# Side-chain substitutions at a nanobody interface with ClpS

The target was the ATP-dependent Clp protease adapter protein ClpS from an unclassified Rhizobium, and the binder was a nanobody.

Target sequence: MSDNDVVLKPKTKIKPKLEKPKLYKVMLFNDDYTPREFVTMVLKAVFKMSEGAGYRIMLTAHKMGSSVVVVCTKDIAETKVKEAMDYAKEAGFPLMLTAEPEE

Starting nanobody, numbered sequentially along the chain: QVQLQESGGGLVQPGGSLRLSCAASGDVSRFDALGWYRQSPGKQRELVATIFSGGSTYHVYSVKGRFTISRENAKNAWYLQMNSLKPEDTGVYYCHATDESLRFSWGQGTQVTVSS

A model of the two together, with the target as the first chain:
């Protein structure tokens, strides 16, 4: 005979689960030397953005000083930031991106 | 793998003109950017001009209206018209191409010398 162990309140259990991946935002920063078209090319190639989406992110960085490019896991964010900045360095541009934790 | 070859460099007097050409071994219409860089003695290589696949161009401030980049897809070539040359334009000029994966192809370089 099993007791019906009715838990009298709904439980908010702290589940023993794998920690969800912490999300990181990739930030793009404005600079006065990197051509707009090159920024858009990087956003398309590295971040797989459409031309329109890349252009809008580039314009936001120009206007506001910075823009969020994407939000993703830490490993992906850091890999794509390095890839983008390595291409910019080879082209001779001081393009700056970061991978920052998102709250 | 596309191979690039520059031509048109040489010795020229201040105020003179040169036209650099870059010939590519393959179809240039699929590149996102075609351009020219230069390296002066003792300096890092610097961008001079870029033409993008959409037709827009970018020229660095120091060549303000003196240099013009253009392209000729049917010939798999692009050009740098350099007018009103100055001694500070002296250097090795490299053509370059960037594909959609941001892979760069570089030419071998051609010397431009501007002196009396």
């Amino acid at each position: 005979m099993s007791d019906n162990d009715v838990v009298l309140k709904p439980k908010t259990k702290i589940k023993p689960k794998l920690e969800k991946p912490k999300l990181y935002k990739v930030m793009l920063f404005n600079d006065d030397y990197t051509p707009r078209e090159f920024v858009t090319m990087v956003l398309k190639a590295v971040f797989k953005m459409s031309e329109g989406a890349g252009y809008r992110i580039m314009l936001t960085a120009h206007k506001m000083g910075s823009s969020v490019v994407v939000v993703c896991t830490k490993d992906i964010a850091e890999t794509k930031v390095k890839e983008a900045m390595d291409y910019a360095k080879e082209a001779g541009f001081p393009l700056m991106l970061t991978a920052e934790p998102e709250e | 793998q596309v191979q690039l070859q520059e031509s048109g460099g040489g010795l020229v007097q201040p105020g003179g003109s040169l036209r650099l050409s870059c010939a590519a071994s393959g179809d240039v219409s699929r590149f996102d950017a075609l351009g020219w860089y230069r390296q002066s003695p003792g300096k890092q290589r610097e961008l001079v001009a870029t033409i993008f696949s959409g037709g827009s161009t970018y020229h660095v401030y120091s060549v303000k209206g003196r240099f013009t980049i253009s392209r000729e897809n049917a010939k798999n070539a692009w050009y740098l018209q350099m007018n009103s040359l100055k001694p500070e334009d002296t250097g090795v000029y490299y053509c370059h191409a960037t594909d959609e994966s941001l892979r760069f192809s570089w030419g071998q370089g051609t010397q431009v010398t501007v002196s009396s």

The site on ClpS comprised a helical stretch from Glu37 to Ala45, another bearing Tyr87, Glu90 and Ala91, and loop residues including Pro35 and Phe93. The nanobody met it with all three complementarity-determining regions (CDRs) and part of its framework. Every structure and binding outcome described here was computed rather than measured. Each candidate was made from, and compared with, the best design so far, termed the template.

## 1. Phenylalanine 104 to tyrosine

The variant mutating CDR3 phenylalanine 104 to tyrosine was predicted to be a weaker binder than the template. Phe104 had rested against target Glu90 and Ala91. The added hydroxyl may have been difficult to accommodate there, but the variant could not be modelled reliably.

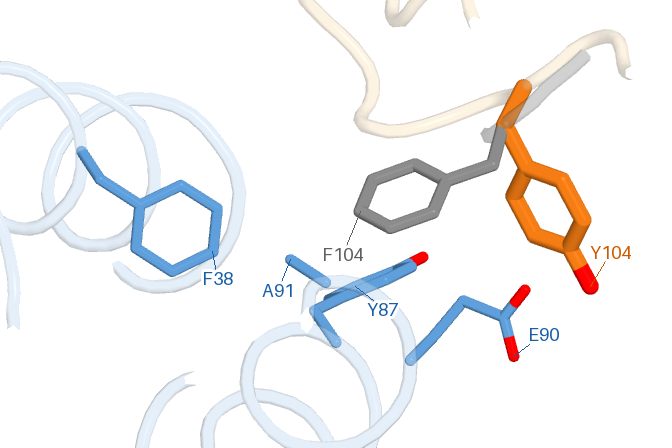
Phenylalanine 104 to tyrosine is shown near target Tyr87, Glu90 and Ala91, with the old side chain gray, the new orange and target residues blue. The close-ups each come from a single predicted structure, whose polar contacts are dashed; only those that persist from model to model count as bonds in the text.

## 2. Serine 56 to threonine

With CDR2 serine 56 mutated to threonine, the binder was expected to bind much as before, and the template was kept. Ser56 had hydrogen-bonded to target Glu37. Threonine retains a hydroxyl, although the pose was too uncertain to show whether that bond survived.

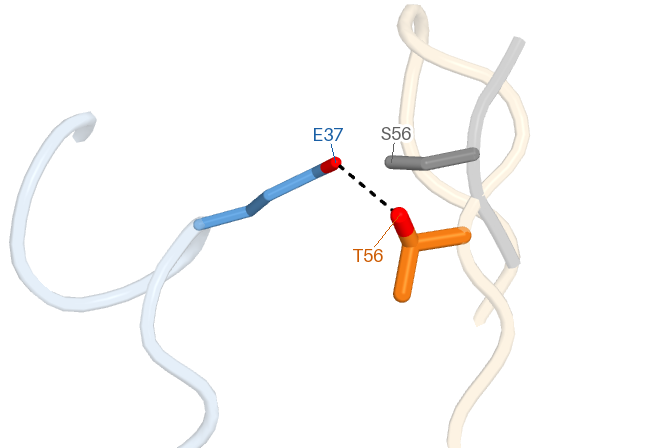
Serine 56 to threonine is shown beside target Glu37.

## 3. Alanine 33 to methionine

Mutating CDR1 alanine 33 to methionine greatly strengthened the predicted interaction. Ala33 had touched only target Met41, whereas Met33 also reached Phe38. The long, flexible side chain probably covered hydrophobic surface that a methyl group left unused. This candidate became the template.

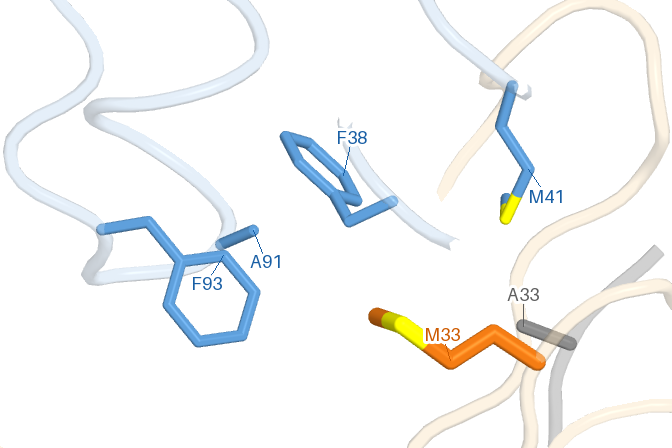
Alanine 33 to methionine is shown with target Phe38, Met41, Ala91 and Phe93.

## 4. Aspartate 32 to isoleucine

For CDR1 aspartate 32 to isoleucine, the prediction was a large loss in affinity. Both side chains lay against target Met41, so greater hydrophobicity brought no new partner, while binder Thr98 lost its contact with Met41. The branched residue may have disturbed the neighbouring loops.

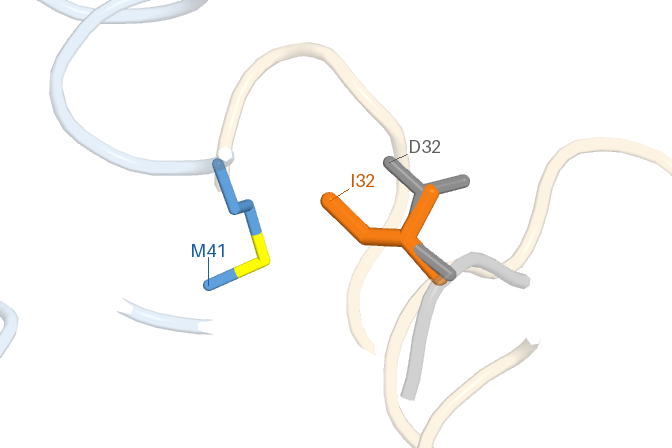
Aspartate 32 to isoleucine is shown beside target Met41.

## 5. Phenylalanine 52 to arginine

Set against the template, CDR2 phenylalanine 52 to arginine gave far worse computed binding. Phe52 had spanned target Pro35, Glu37, Phe38 and Met41. Arginine might in principle pair with Glu37, but no dependable pose emerged, and the largely nonpolar patch presumably suited a charge poorly.

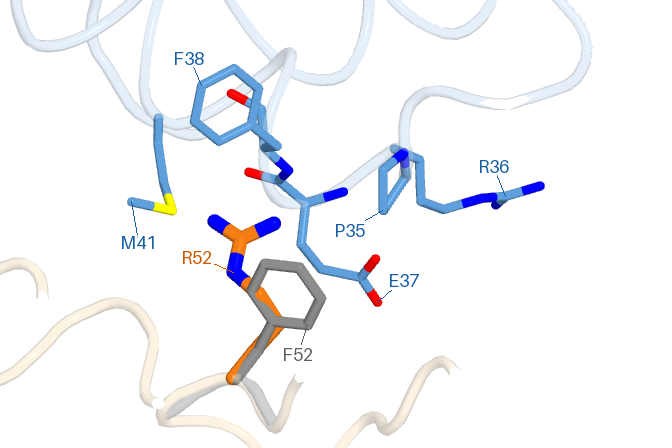
Phenylalanine 52 to arginine, laid onto the earlier pose, is shown with target Pro35, Glu37, Phe38 and Met41.

## 6. Phenylalanine 52 to tyrosine

Given phenylalanine 52 to tyrosine, the variant was expected to fall far short of the template. Its contacts could not be assigned with confidence. Since tyrosine preserves the ring, the result suggested that the space between target Pro35 and Met41 did not tolerate even an added hydroxyl.

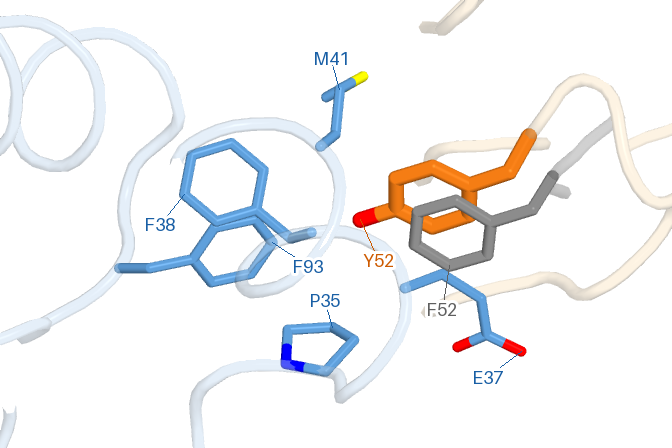
Phenylalanine 52 to tyrosine is shown with target Pro35, Glu37, Phe38 and Met41.

## 7. Combined mutations at 52, 58, 102 and 104

The variant combining phenylalanine 52 to isoleucine, tyrosine 58 to threonine, leucine 102 to isoleucine and phenylalanine 104 to leucine was predicted to be a much weaker binder. The original CDR2 and CDR3 residues had covered both target helices and Pro35. Removing their aromatic rings plausibly eroded that packing, but the pose was unresolved and no single mutation could be blamed.

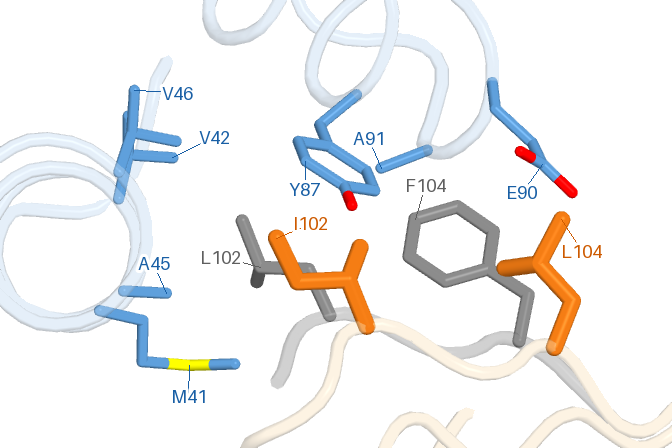
Leucine 102 to isoleucine and phenylalanine 104 to leucine, laid onto the earlier pose, are shown with target Met41, Ala45, Tyr87 and Glu90.

## 8. Tyrosine 58 to histidine

With CDR2 tyrosine 58 mutated to histidine, the binder was modelled as binding more avidly. Tyr58 had leaned on target Pro35; His58 kept that contact and added Phe93. The smaller ring may have fitted more closely against these loop residues. The mutation joined Met33 in the template.

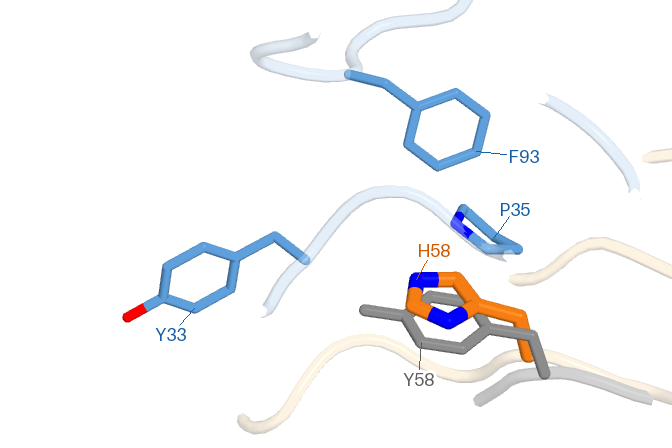
Tyrosine 58 to histidine is shown with target Tyr33, Pro35 and Phe93.

## 9. Phenylalanine 104 to glutamine

Mutating phenylalanine 104 to glutamine weakened the predicted interaction. In the current template, Phe104 contacted target Tyr87 as well as Glu90 and Ala91. Gln104 hydrogen-bonded to Glu90 but gave up Tyr87 and Ala91, and in this setting the polar bond apparently did not repay the lost packing.

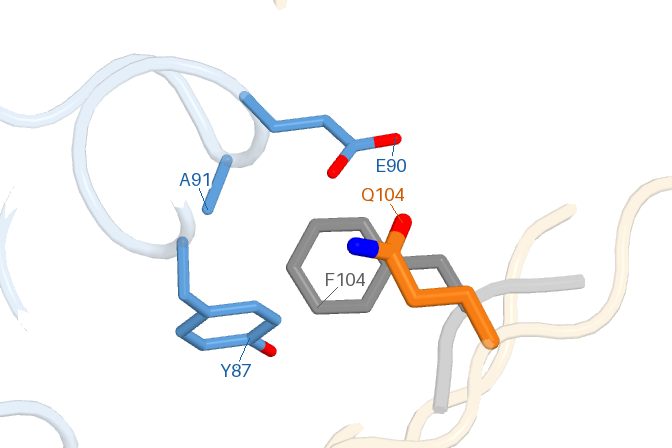
Phenylalanine 104 to glutamine is shown with target Tyr87, Glu90 and Ala91.

## 10. Serine 56 to aspartate

For serine 56 to aspartate, the calculations pointed to a large loss in affinity. The hydrogen bond to target Glu37 gave way to a close approach of like charges. Repulsion between carboxylates was the likely cause, consistent with the tolerance of neutral threonine.

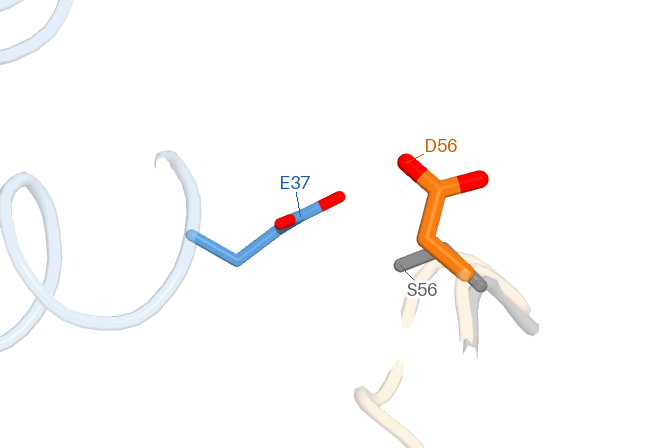
Serine 56 to aspartate is shown beside target Glu37.

## 11. Leucine 102 to lysine

Relative to the template, CDR3 leucine 102 to lysine gave far worse computed binding. Leu102 had nestled among target Met41, Val42, Ala45 and Tyr87. Lys102 retained only Ala45 and Tyr87, and binder Thr98 also lost Met41. The charged tip probably kept the side chain out of this hydrophobic hollow.

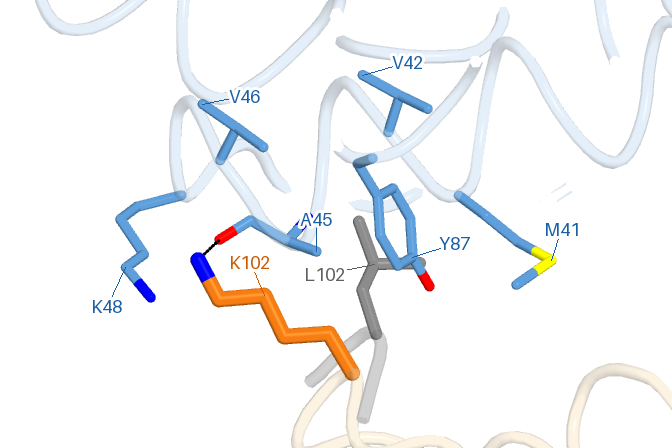
Leucine 102 to lysine is shown with target Met41, Val42, Ala45 and Tyr87.

## 12. Phenylalanine 104 to leucine

Given phenylalanine 104 to leucine, the variant was expected to fall short of the template. Leu104 still touched target Tyr87 and Glu90 but no longer reached Ala91. Hydrophobicity alone thus seemed insufficient to replace the broad face of the ring.

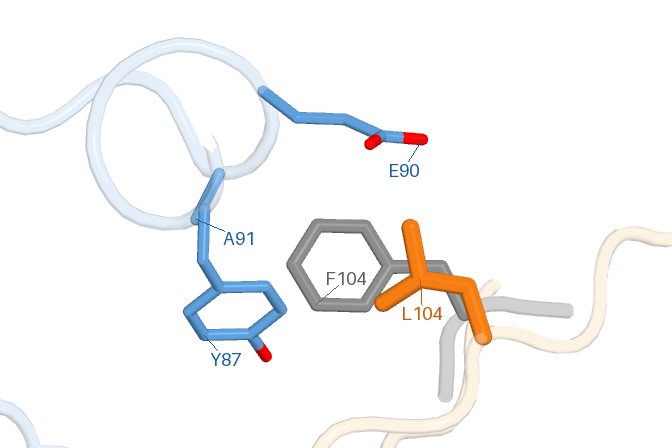
Phenylalanine 104 to leucine is shown with target Tyr87, Glu90 and Ala91.

## 13. Leucine 102 to isoleucine

The leucine 102 to isoleucine variant was predicted to be a weaker binder than the template. Like lysine, isoleucine kept target Ala45 and Tyr87 but lost Met41 and Val42. Binder Phe52 and Thr98 also parted from Met41, and Phe104 from Ala91. Branching nearer the backbone may have prevented deep seating and loosened the wider interface.

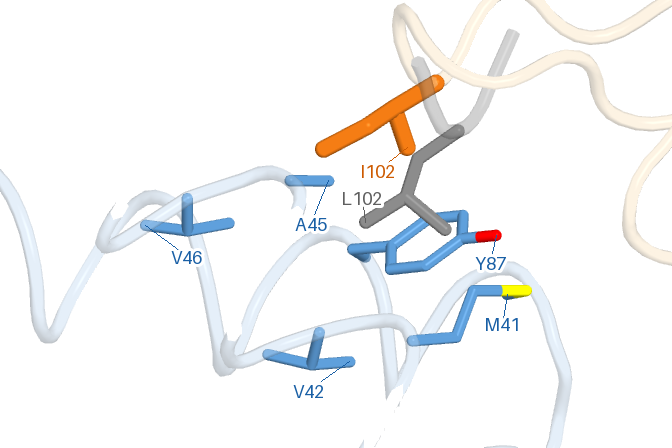
Leucine 102 to isoleucine is shown with target Met41, Val42, Ala45 and Tyr87.

## 14. Methionine 33 to leucine

With methionine 33 mutated to leucine, the binder was expected to bind far less avidly. Both residues contacted target Phe38 and Met41, so the contacts did not explain the loss. A requirement for a slender, unbranched chain was one possibility.

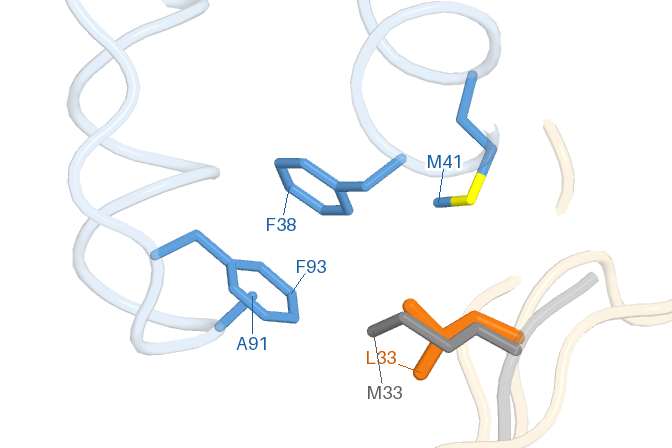
Methionine 33 to leucine is shown with target Phe38, Met41, Ala91 and Phe93.

## 15. Combined mutations at 98, 99, 102 and 104

Together, the CDR3 mutations threonine 98 to valine, aspartate 99 to threonine, leucine 102 to methionine and phenylalanine 104 to glutamine strengthened the predicted interaction, and the candidate became the template.

Val98 kept the contact with target Met41, which position 99 still only grazed. Met102 retained all of leucine's partners and added target Phe38. Gln104 lost Ala91 but stayed against Glu90 and hydrogen-bonded to the Tyr87 backbone. Elsewhere, binder Met33 reached target Phe93, and framework Trp106 hydrogen-bonded to Glu90.

Deeper packing and new hydrogen bonds offered a plausible explanation, but no mutation could be credited individually. Gln104 alone had been unfavorable, so its effect either depended on its neighbours or was outweighed by theirs.

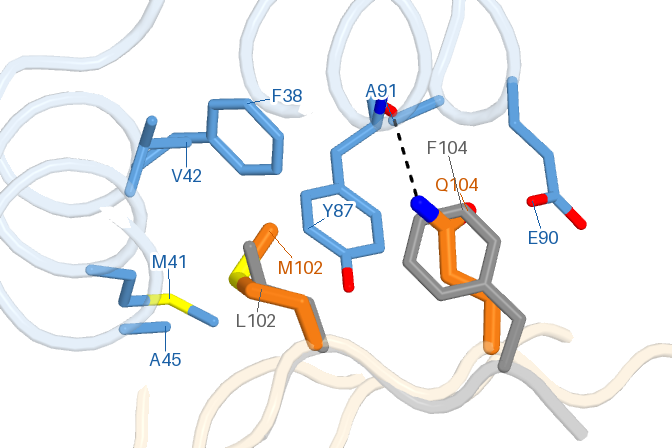
Leucine 102 to methionine and phenylalanine 104 to glutamine are shown with target Phe38, Met41, Tyr87 and Glu90.

## 16. Combined mutations at 98, 100, 101 and 104

For valine 98 to lysine, glutamate 100 to aspartate, serine 101 to alanine and glutamine 104 to arginine together, the prediction was a large loss in affinity. Binder Glu100 and Ser101 had merely brushed the target, whereas Val98 lay on target Met41 and Gln104 bonded to the Tyr87 backbone. Long, charged replacements may have disrupted those interactions, although no trustworthy pose was obtained and the effects were inseparable.

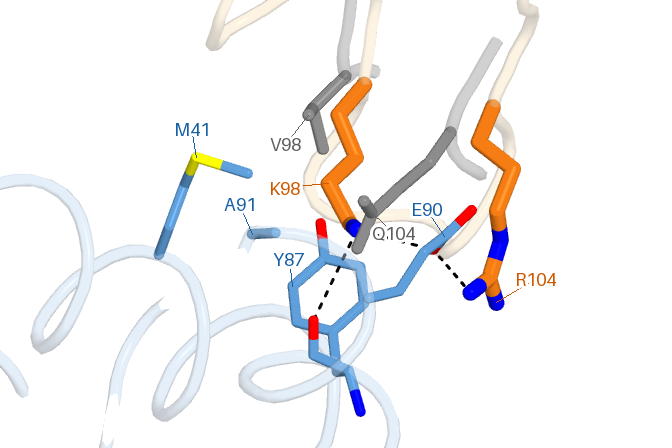
Valine 98 to lysine and glutamine 104 to arginine are shown with target Met41, Tyr87, Glu90 and Ala91.

## The final design and what the predictions favored

Candidate 15 was the best design overall, with a confidently modelled interface and far better predicted binding than the starting nanobody. It carried Met33, His58, Val98, Thr99, Met102 and Gln104.

Final sequence: QVQLQESGGGLVQPGGSLRLSCAASGDVSRFDMLGWYRQSPGKQRELVATIFSGGSTHHVYSVKGRFTISRENAKNAWYLQMNSLKPEDTGVYYCHAVTESMRQSWGQGTQVTVSS

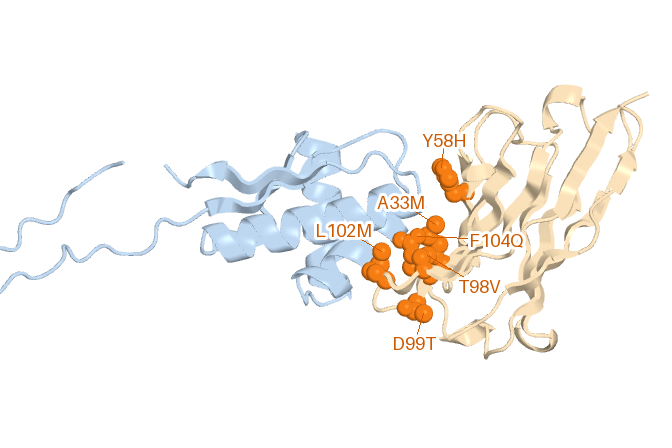
The final complex is shown with the target pale blue, the binder pale orange and the side chains differing from the start as orange spheres.

The predictions favored close nonpolar packing around target Phe38 and Met41. On the binder, this meant methionine at 33, phenylalanine at 52 and leucine or methionine at 102, with the last reaching Val42, Ala45 and Tyr87. Methionine at 102 and valine at 98 were supported only in combination. Histidine was preferred at 58 beside target Pro35, although its Phe93 contact did not persist in the final model.

Around this core, the models favored a small, neutral hydroxyl-bearing residue at 56 facing target Glu37. Position 104 preferred phenylalanine among single mutations and accepted glutamine in the remodelled CDR3. Framework Tyr37, Leu47 and Trp106, never varied, engaged target Ala91, Phe93 and Glu90, respectively.

The predictions argued against a negative charge at binder position 56, positive charges at 52 or 102, and tyrosine at 52 or 104. They also disfavored isoleucine at 32 or 102 and leucine at 33 or 104, suggesting that this surface required a precise shape as well as hydrophobicity.